# Shaping a minibinder for a Trm112 family protein

Target, a Trm112 family protein from unclassified Gammaproteobacteria: MSIENSFLEYICCPITKQPLDFVSKELLSKINHSINKSKISRKDGRSIDYSLTNALITKDKTIIYPVYDDFPILIEDYAILMEQIK

Starting minibinder, 93 residues: MEREEKEMKIGDYKLRKIYEIDDDEPWATFSVEDPDEERVLKLYAFFAGLKNKKRLSPVRKSPSGRYIVSVKAKVDEEEKEKLLEILKKFLEK

This is the structural model for those sequences.
Amino acid sequence: MSIENSFLEYICCPITKQPLDFVSKELLSKINHSINKSKISRKDGRSIDYSLTNALITKDKTIIYPVYDDFPILIEDYAILMEQIK
Amino acid sequence: MEREEKEMKIGDYKLRKIYEIDDDEPWATFSVEDPDEERVLKLYAFFAGLKNKKRLSPVRKSPSGRYIVSVKAKVDEEEKEKLLEILKKFLEK
Repeated sequence: MSIENSFLEYICCPITKQPLDFVSKELLSKINHSINKSKISRKDGRSIDYSLTNALITKDKTIIYPVYDDFPILIEDYAILMEQIK
Repeated sequence: MEREEKEMKIGDYKLRKIYEIDDDEPWATFSVEDPDEERVLKLYAFFAGLKNKKRLSPVRKSPSGRYIVSVKAKVDEEEKEKLLEILKKFLEK
């Protein structure tokens, strides 16, 4: 098991303060299919035009943050609302 | 006021931690200075999600052309050392 996941206990969702965990491979596939099929927007309104290699999700599974090159992007403007994912 | 400062060099970057007790609460400031702007922006984005953070400074450029990001957060003694270790691993990537 990778020690790199140890940072999860020191972060939270900057919007809701909820705990974060990595998305499953199955959920990541669903998110990426939705990105390819429809116009998915960040919280700041900008479109997402590339697939995610990894992501974090809130405990209530409503908000997603991308992980880029093993770095979580925990900025409110980059948040992705799960309601967009079909 | 109790204060501890620690600076480390890993490759071309510096990681500085300042631990202090202010108003009977433990605070730590983590400061990274690095020539690689992309790495500093990624650290900024990670710091934006730290629990109990008080201040996250915008990324800035030093006179020498290196990039700097700092975050101040409330952490106890055990948490400060564990978080420092996590940051070292991020910086070693």

The site joins a target helix carrying F7 and Y10 to loops around I11–C12 and D69–I75, mixing hydrophobic side chains, acids and accessible backbone. The binder meets it with two helices and neighboring loops.

All structures and outcomes here are computed, and none has been tested experimentally. Each trial mutates the incumbent, the best design so far. Mutations are always in the binder, and the residues they contact are the target's.

## Trial 1

What does L41→I do at a first-helix position with no steady target contact?

Prediction: Binding is about the same. Isoleucine makes no steady contact either, so the similar side chain probably goes unnoticed. The starting design stays.

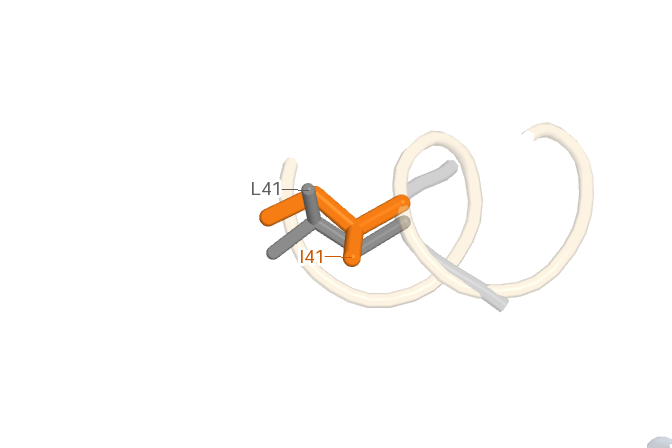
L41→I, with no target residue close enough to draw; close-ups show old side chains gray, new ones orange and target residues blue. Only one of the repeated predictions is pictured each time, with dashes for its possible hydrogen bonds; the text goes by what most predictions agree on, which may be fewer bonds.

## Trial 2

L43 packs on target F71, A48 grazes P14, L74 and I75, and second-helix K82 rests on Y10. What comes of L43→E + A48→I + K82→W?

Prediction: Binding is far weaker, and no reliable complex emerges. Charge beside an aromatic ring or added bulk could be responsible.

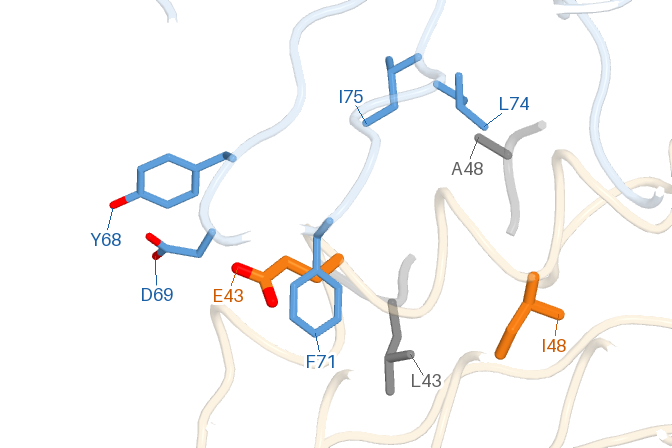
A48→I and L43→E overlaid on the incumbent's pose, with target Y68, D69, F71, L74 and I75.

## Trial 3

A48 barely reaches the target, G49 forms a backbone hydrogen bond with C12, and F90 packs on F7 and F71. How does A48→F + G49→F + F90→I fare?

Prediction: The binder finds no convincing placement, and predicted binding is much weaker. Two new rings may crowd the close backbone approach.

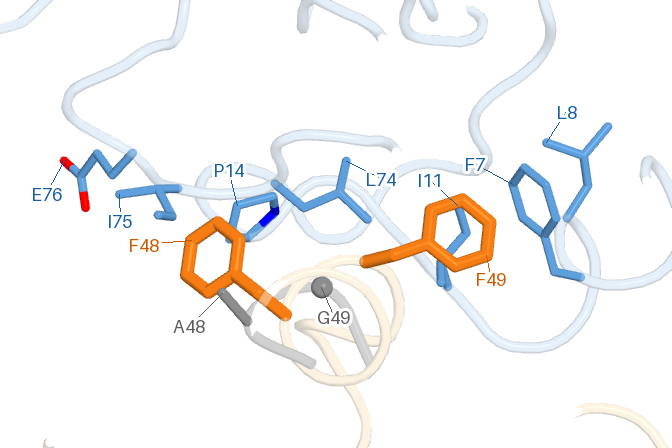
G49→F and A48→F overlaid on the incumbent's pose, near target I11, P14, L74 and I75.

## Trial 4

What about A48→S alone, where alanine brushes target P14, L74 and I75?

Prediction: Binding is essentially unchanged. Serine keeps the same light contacts, suggesting that a small polar group fits. The incumbent keeps alanine.

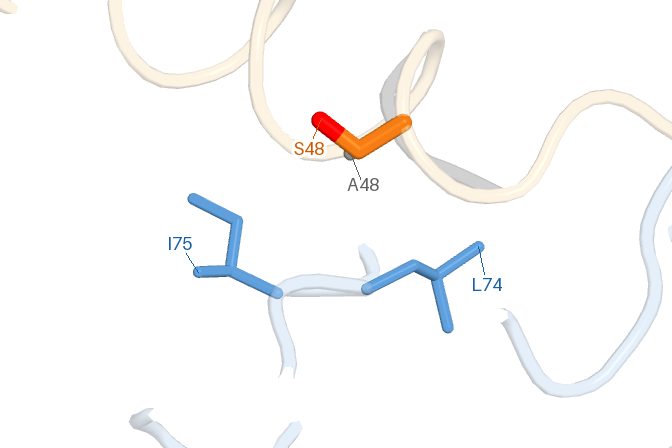
A48→S beside target L74 and I75.

## Trial 5

A45 packs on target I73 and I75 and pairs with L74's backbone, E79 lies against Y10, and F90 meets F7 and F71. What follows from A45→G + E79→D + F90→K?

Prediction: Binding is far stronger, and this becomes the incumbent. G45 gives up packing but keeps its backbone bond, while binder F46 gains one with P72 and K42 reaches I73. Removing the methyl group may let the backbones draw closer.

D79 hydrogen-bonds to Y10, though K82 loses its packing there. K90 still packs on both rings and adds a salt bridge and a hydrogen bond to D70's backbone. Lysine's hydrocarbon stem and charged tip seem suited to this mixed patch, but no mutation can be credited alone.

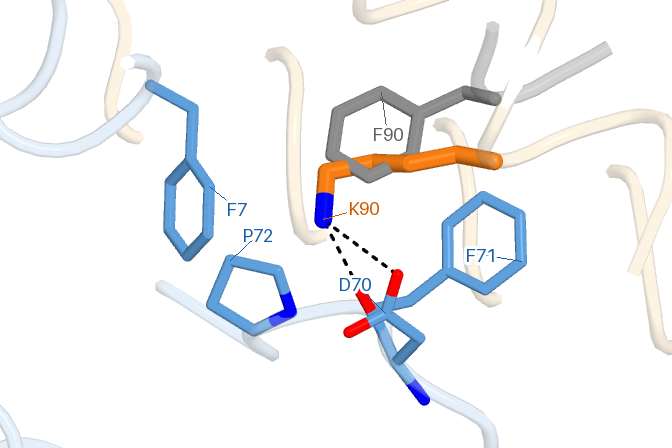
F90→K among target F7, D70, F71 and P72.

## Trial 6

Y44 packs on target I75, K90 spans F7, F71 and D70, and K93 salt-bridges to D70. Where does Y44→K + K90→L + K93→R lead?

Prediction: Binding is weaker. R93 keeps the bridge and packs on D70, but K44 has no steady contact and L90 retains only F71. Either loss could matter.

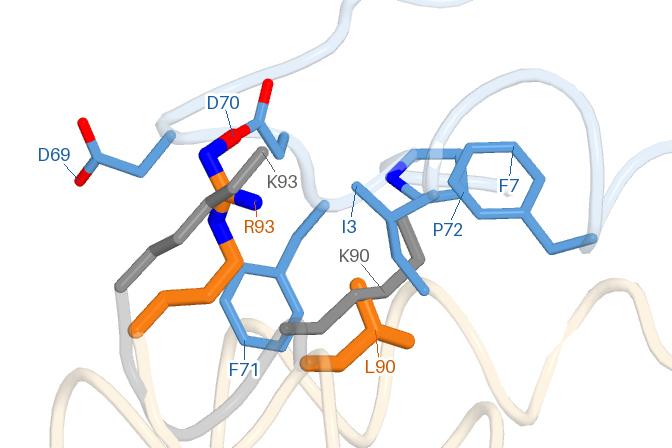
K90→L and K93→R near target F7, D70 and F71.

## Trial 7

Loop residue K51 hydrogen-bonds to the backbone of target E9 and Y10 and packs along Y10, I11 and C12. What is the effect of K51→N?

Prediction: Binding is much weaker. Asparagine makes the same contacts, so they do not explain the drop. Lysine's length or charge may matter near acidic E9.

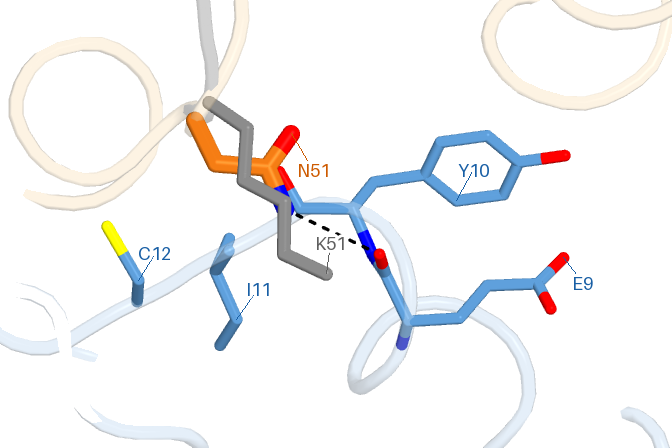
K51→N alongside target E9, Y10, I11 and C12.

## Trial 8

How does K90→H play out, where lysine packs on target F7 and F71 and bonds to D70?

Prediction: Far weaker binding results. Histidine touches only F71. Shorter and mostly neutral, it probably cannot link the rings to the acid.

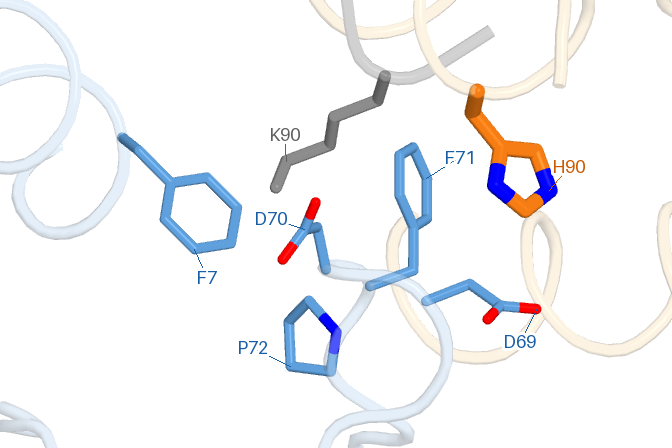
K90→H near target F7, D70 and F71.

## Trial 9

R39 grazes target F71, F46 packs on F7, I11 and P72, and K51 lines E9–C12. What happens with R39→H + F46→W + K51→E?

Prediction: Binding comes out far weaker. H39 has no steady contact, W46 trades I11 for F71, and E51 loses the E9 bond and most packing. Binder K42 leaves I73, K90 loses F7 and its salt bridge, and D79 nears acidic E9. The larger ring may shift the interface, and the charge reversal may add repulsion.

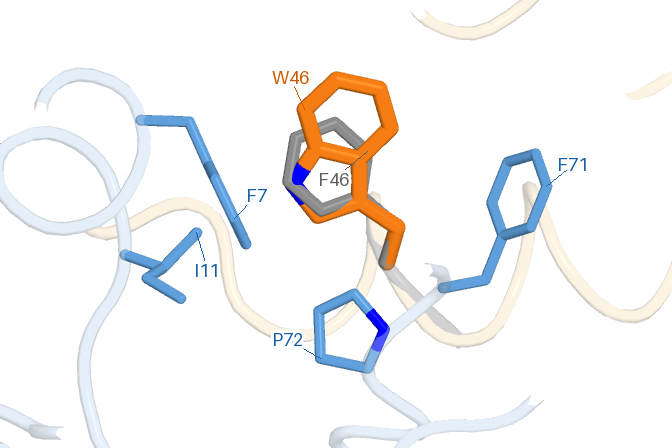
F46→W among target F7, I11, F71 and P72.

## Trial 10

G45 pairs with target L74's backbone, L50 packs on Y10, and L91 has no steady target contact. What does G45→M + L50→V + L91→D bring?

Prediction: Binding is much weaker, with no dependable pose. Methionine may obstruct the backbone pairing, though the other mutations could contribute.

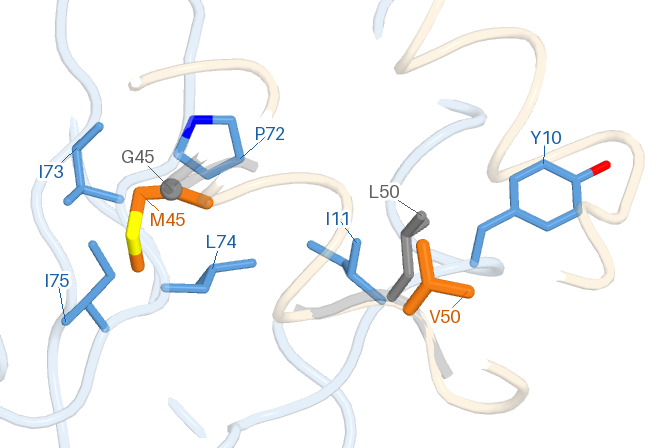
G45→M and L50→V overlaid on the incumbent's pose, with target Y10, I11 and P72–I75.

## Trial 11

Second-helix L83 packs on target Y10. What changes with L83→Q?

Prediction: Binding weakens. Glutamine still packs there, but its polar amide is probably a poorer partner for the ring.

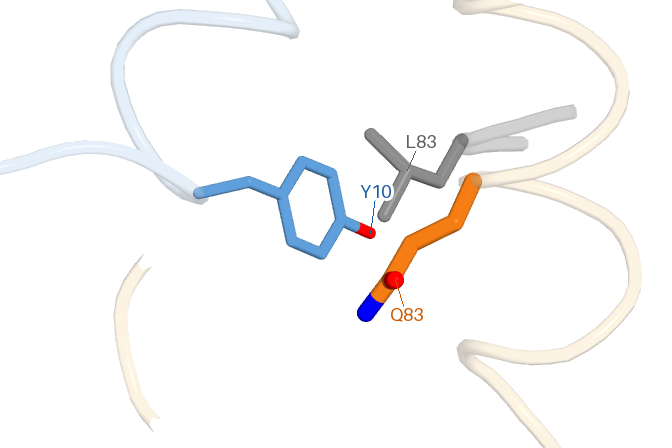
L83→Q beside target Y10.

## Trial 12

K42 salt-bridges to target D69 and packs on Y68, F71 and I73. L83 meets Y10, and I86 meets S6, F7 and Y10. How does K42→E + L83→T + I86→V turn out?

Prediction: No trustworthy complex forms, and predicted binding is far weaker. Glutamate would likely repel D69, while the smaller side chains may loosen packing on the target helix.

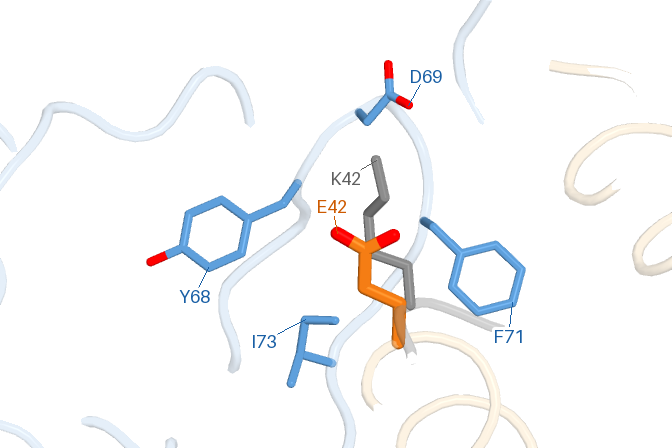
K42→E near target Y68, D69, F71 and I73.

## Trial 13

L43 packs on target F71, K51 runs along E9–C12, and K82 now only brushes Y10. What results from L43→M + K51→W + K82→M?

Prediction: Binding is far weaker. M43 keeps F71 and M82 packs on Y10, but W51 retains only C12 packing and the Y10 backbone bond. Given trial 7, losing this lysine is the likeliest cause.

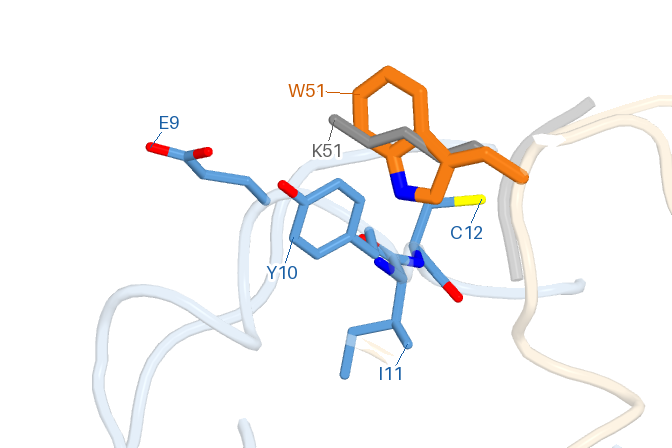
K51→W alongside target E9, Y10, I11 and C12.

## Trial 14

Y44 rests on target I75, A48 skims P14, L74 and I75, and E85 barely reaches I3. What does Y44→N + A48→L + E85→V do?

Prediction: Much weaker binding follows. L48 packs on I75, but N44 and V85 make no steady contact. Losing tyrosine's surface or crowding position 48 may outweigh the new packing.

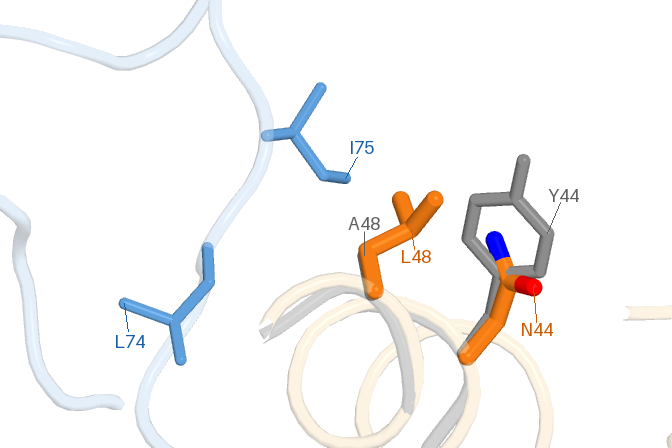
A48→L and Y44→N beside target L74 and I75.

## Trial 15

What about G45→I alone, at the backbone hydrogen bond to target L74?

Prediction: Binding is far weaker, without a credible pose. As with methionine, a bulky side chain probably holds the backbones apart.

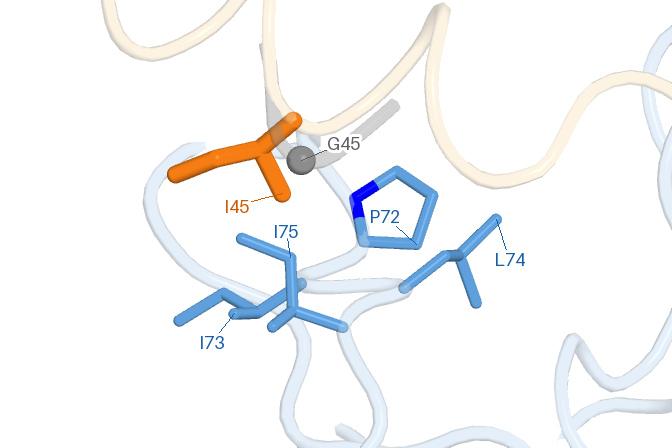
G45→I near target P72, I73, L74 and I75.

## Trial 16

R39 skims target F71, L50 packs on Y10, and K82 grazes that same ring. How does R39→Y + L50→I + K82→I compare?

Prediction: Binding is weaker. Y39 packs on F71 and I82 on Y10, yet I50 only brushes Y10 and I11, and binder K90 loses its D70 salt bridge. Those losses may exceed the gains.

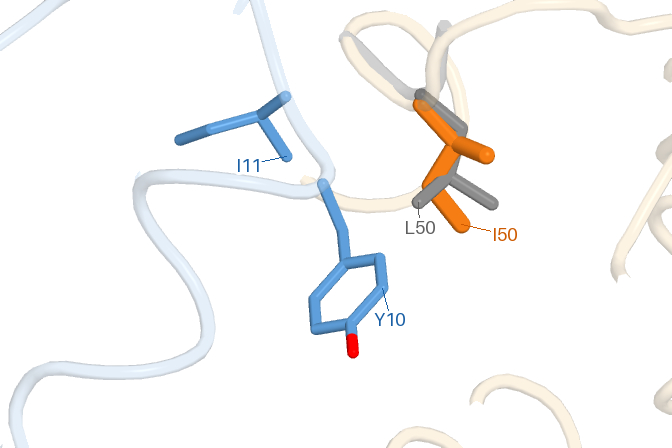
L50→I beside target Y10 and I11.

## Trial 17

Second-helix K80 has no steady target contact. What comes of K80→A?

Prediction: Binding is stronger, and the mutation is kept. Alanine makes no steady contact either, but binder F46 gains packing on F71 and K82 regains Y10, although D79 nears like-charged E9. The effect seems indirect, perhaps through how the helix settles.

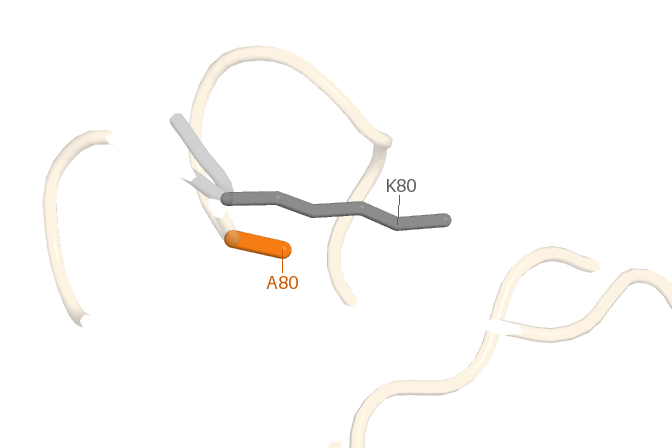
K80→A, with no target residue close enough to draw.

## What this target wants

The best design carries A45→G + E79→D + K80→A + F90→K. Its modelled interface is confident, and predicted binding is far stronger than at the start.

Final sequence: MEREEKEMKIGDYKLRKIYEIDDDEPWATFSVEDPDEERVLKLYGFFAGLKNKKRLSPVRKSPSGRYIVSVKAKVDEEDAEKLLEILKKKLEK

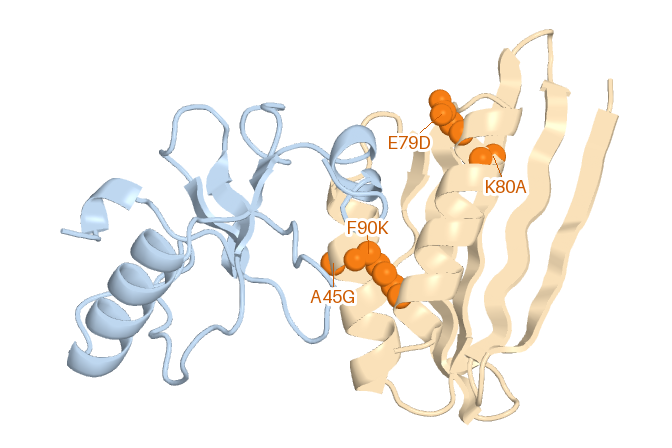
The final complex, with the target pale blue, the binder pale orange and side chains that differ from the start as orange spheres.

The predictions favor a close backbone fit, with binder G45, F46, G49 and K51 hydrogen-bonding to target L74, P72, C12 and Y10, respectively. Keep glycine at 45 and 49, and alanine or serine at 48. The evidence against bulk is clearest at 45, since bulky residues at 48 and 49 appear only in combinations.

They also favor hydrophobic packing: binder F46 among target F7, I11, F71 and P72, L43 on F71, Y44 on I75, and L50, L83 and I86 around Y10, to which D79 adds a hydrogen bond.

Lysines suit the acidic edges, with binder K42 at target D69, K90 and K93 at D70, and K51 along E9–C12. Single mutations argue most directly for lysine at 51 and 90 and against a polar side chain at 83. Avoid acids at 42 and 51, and avoid trading established contacts for extra hydrophobic bulk.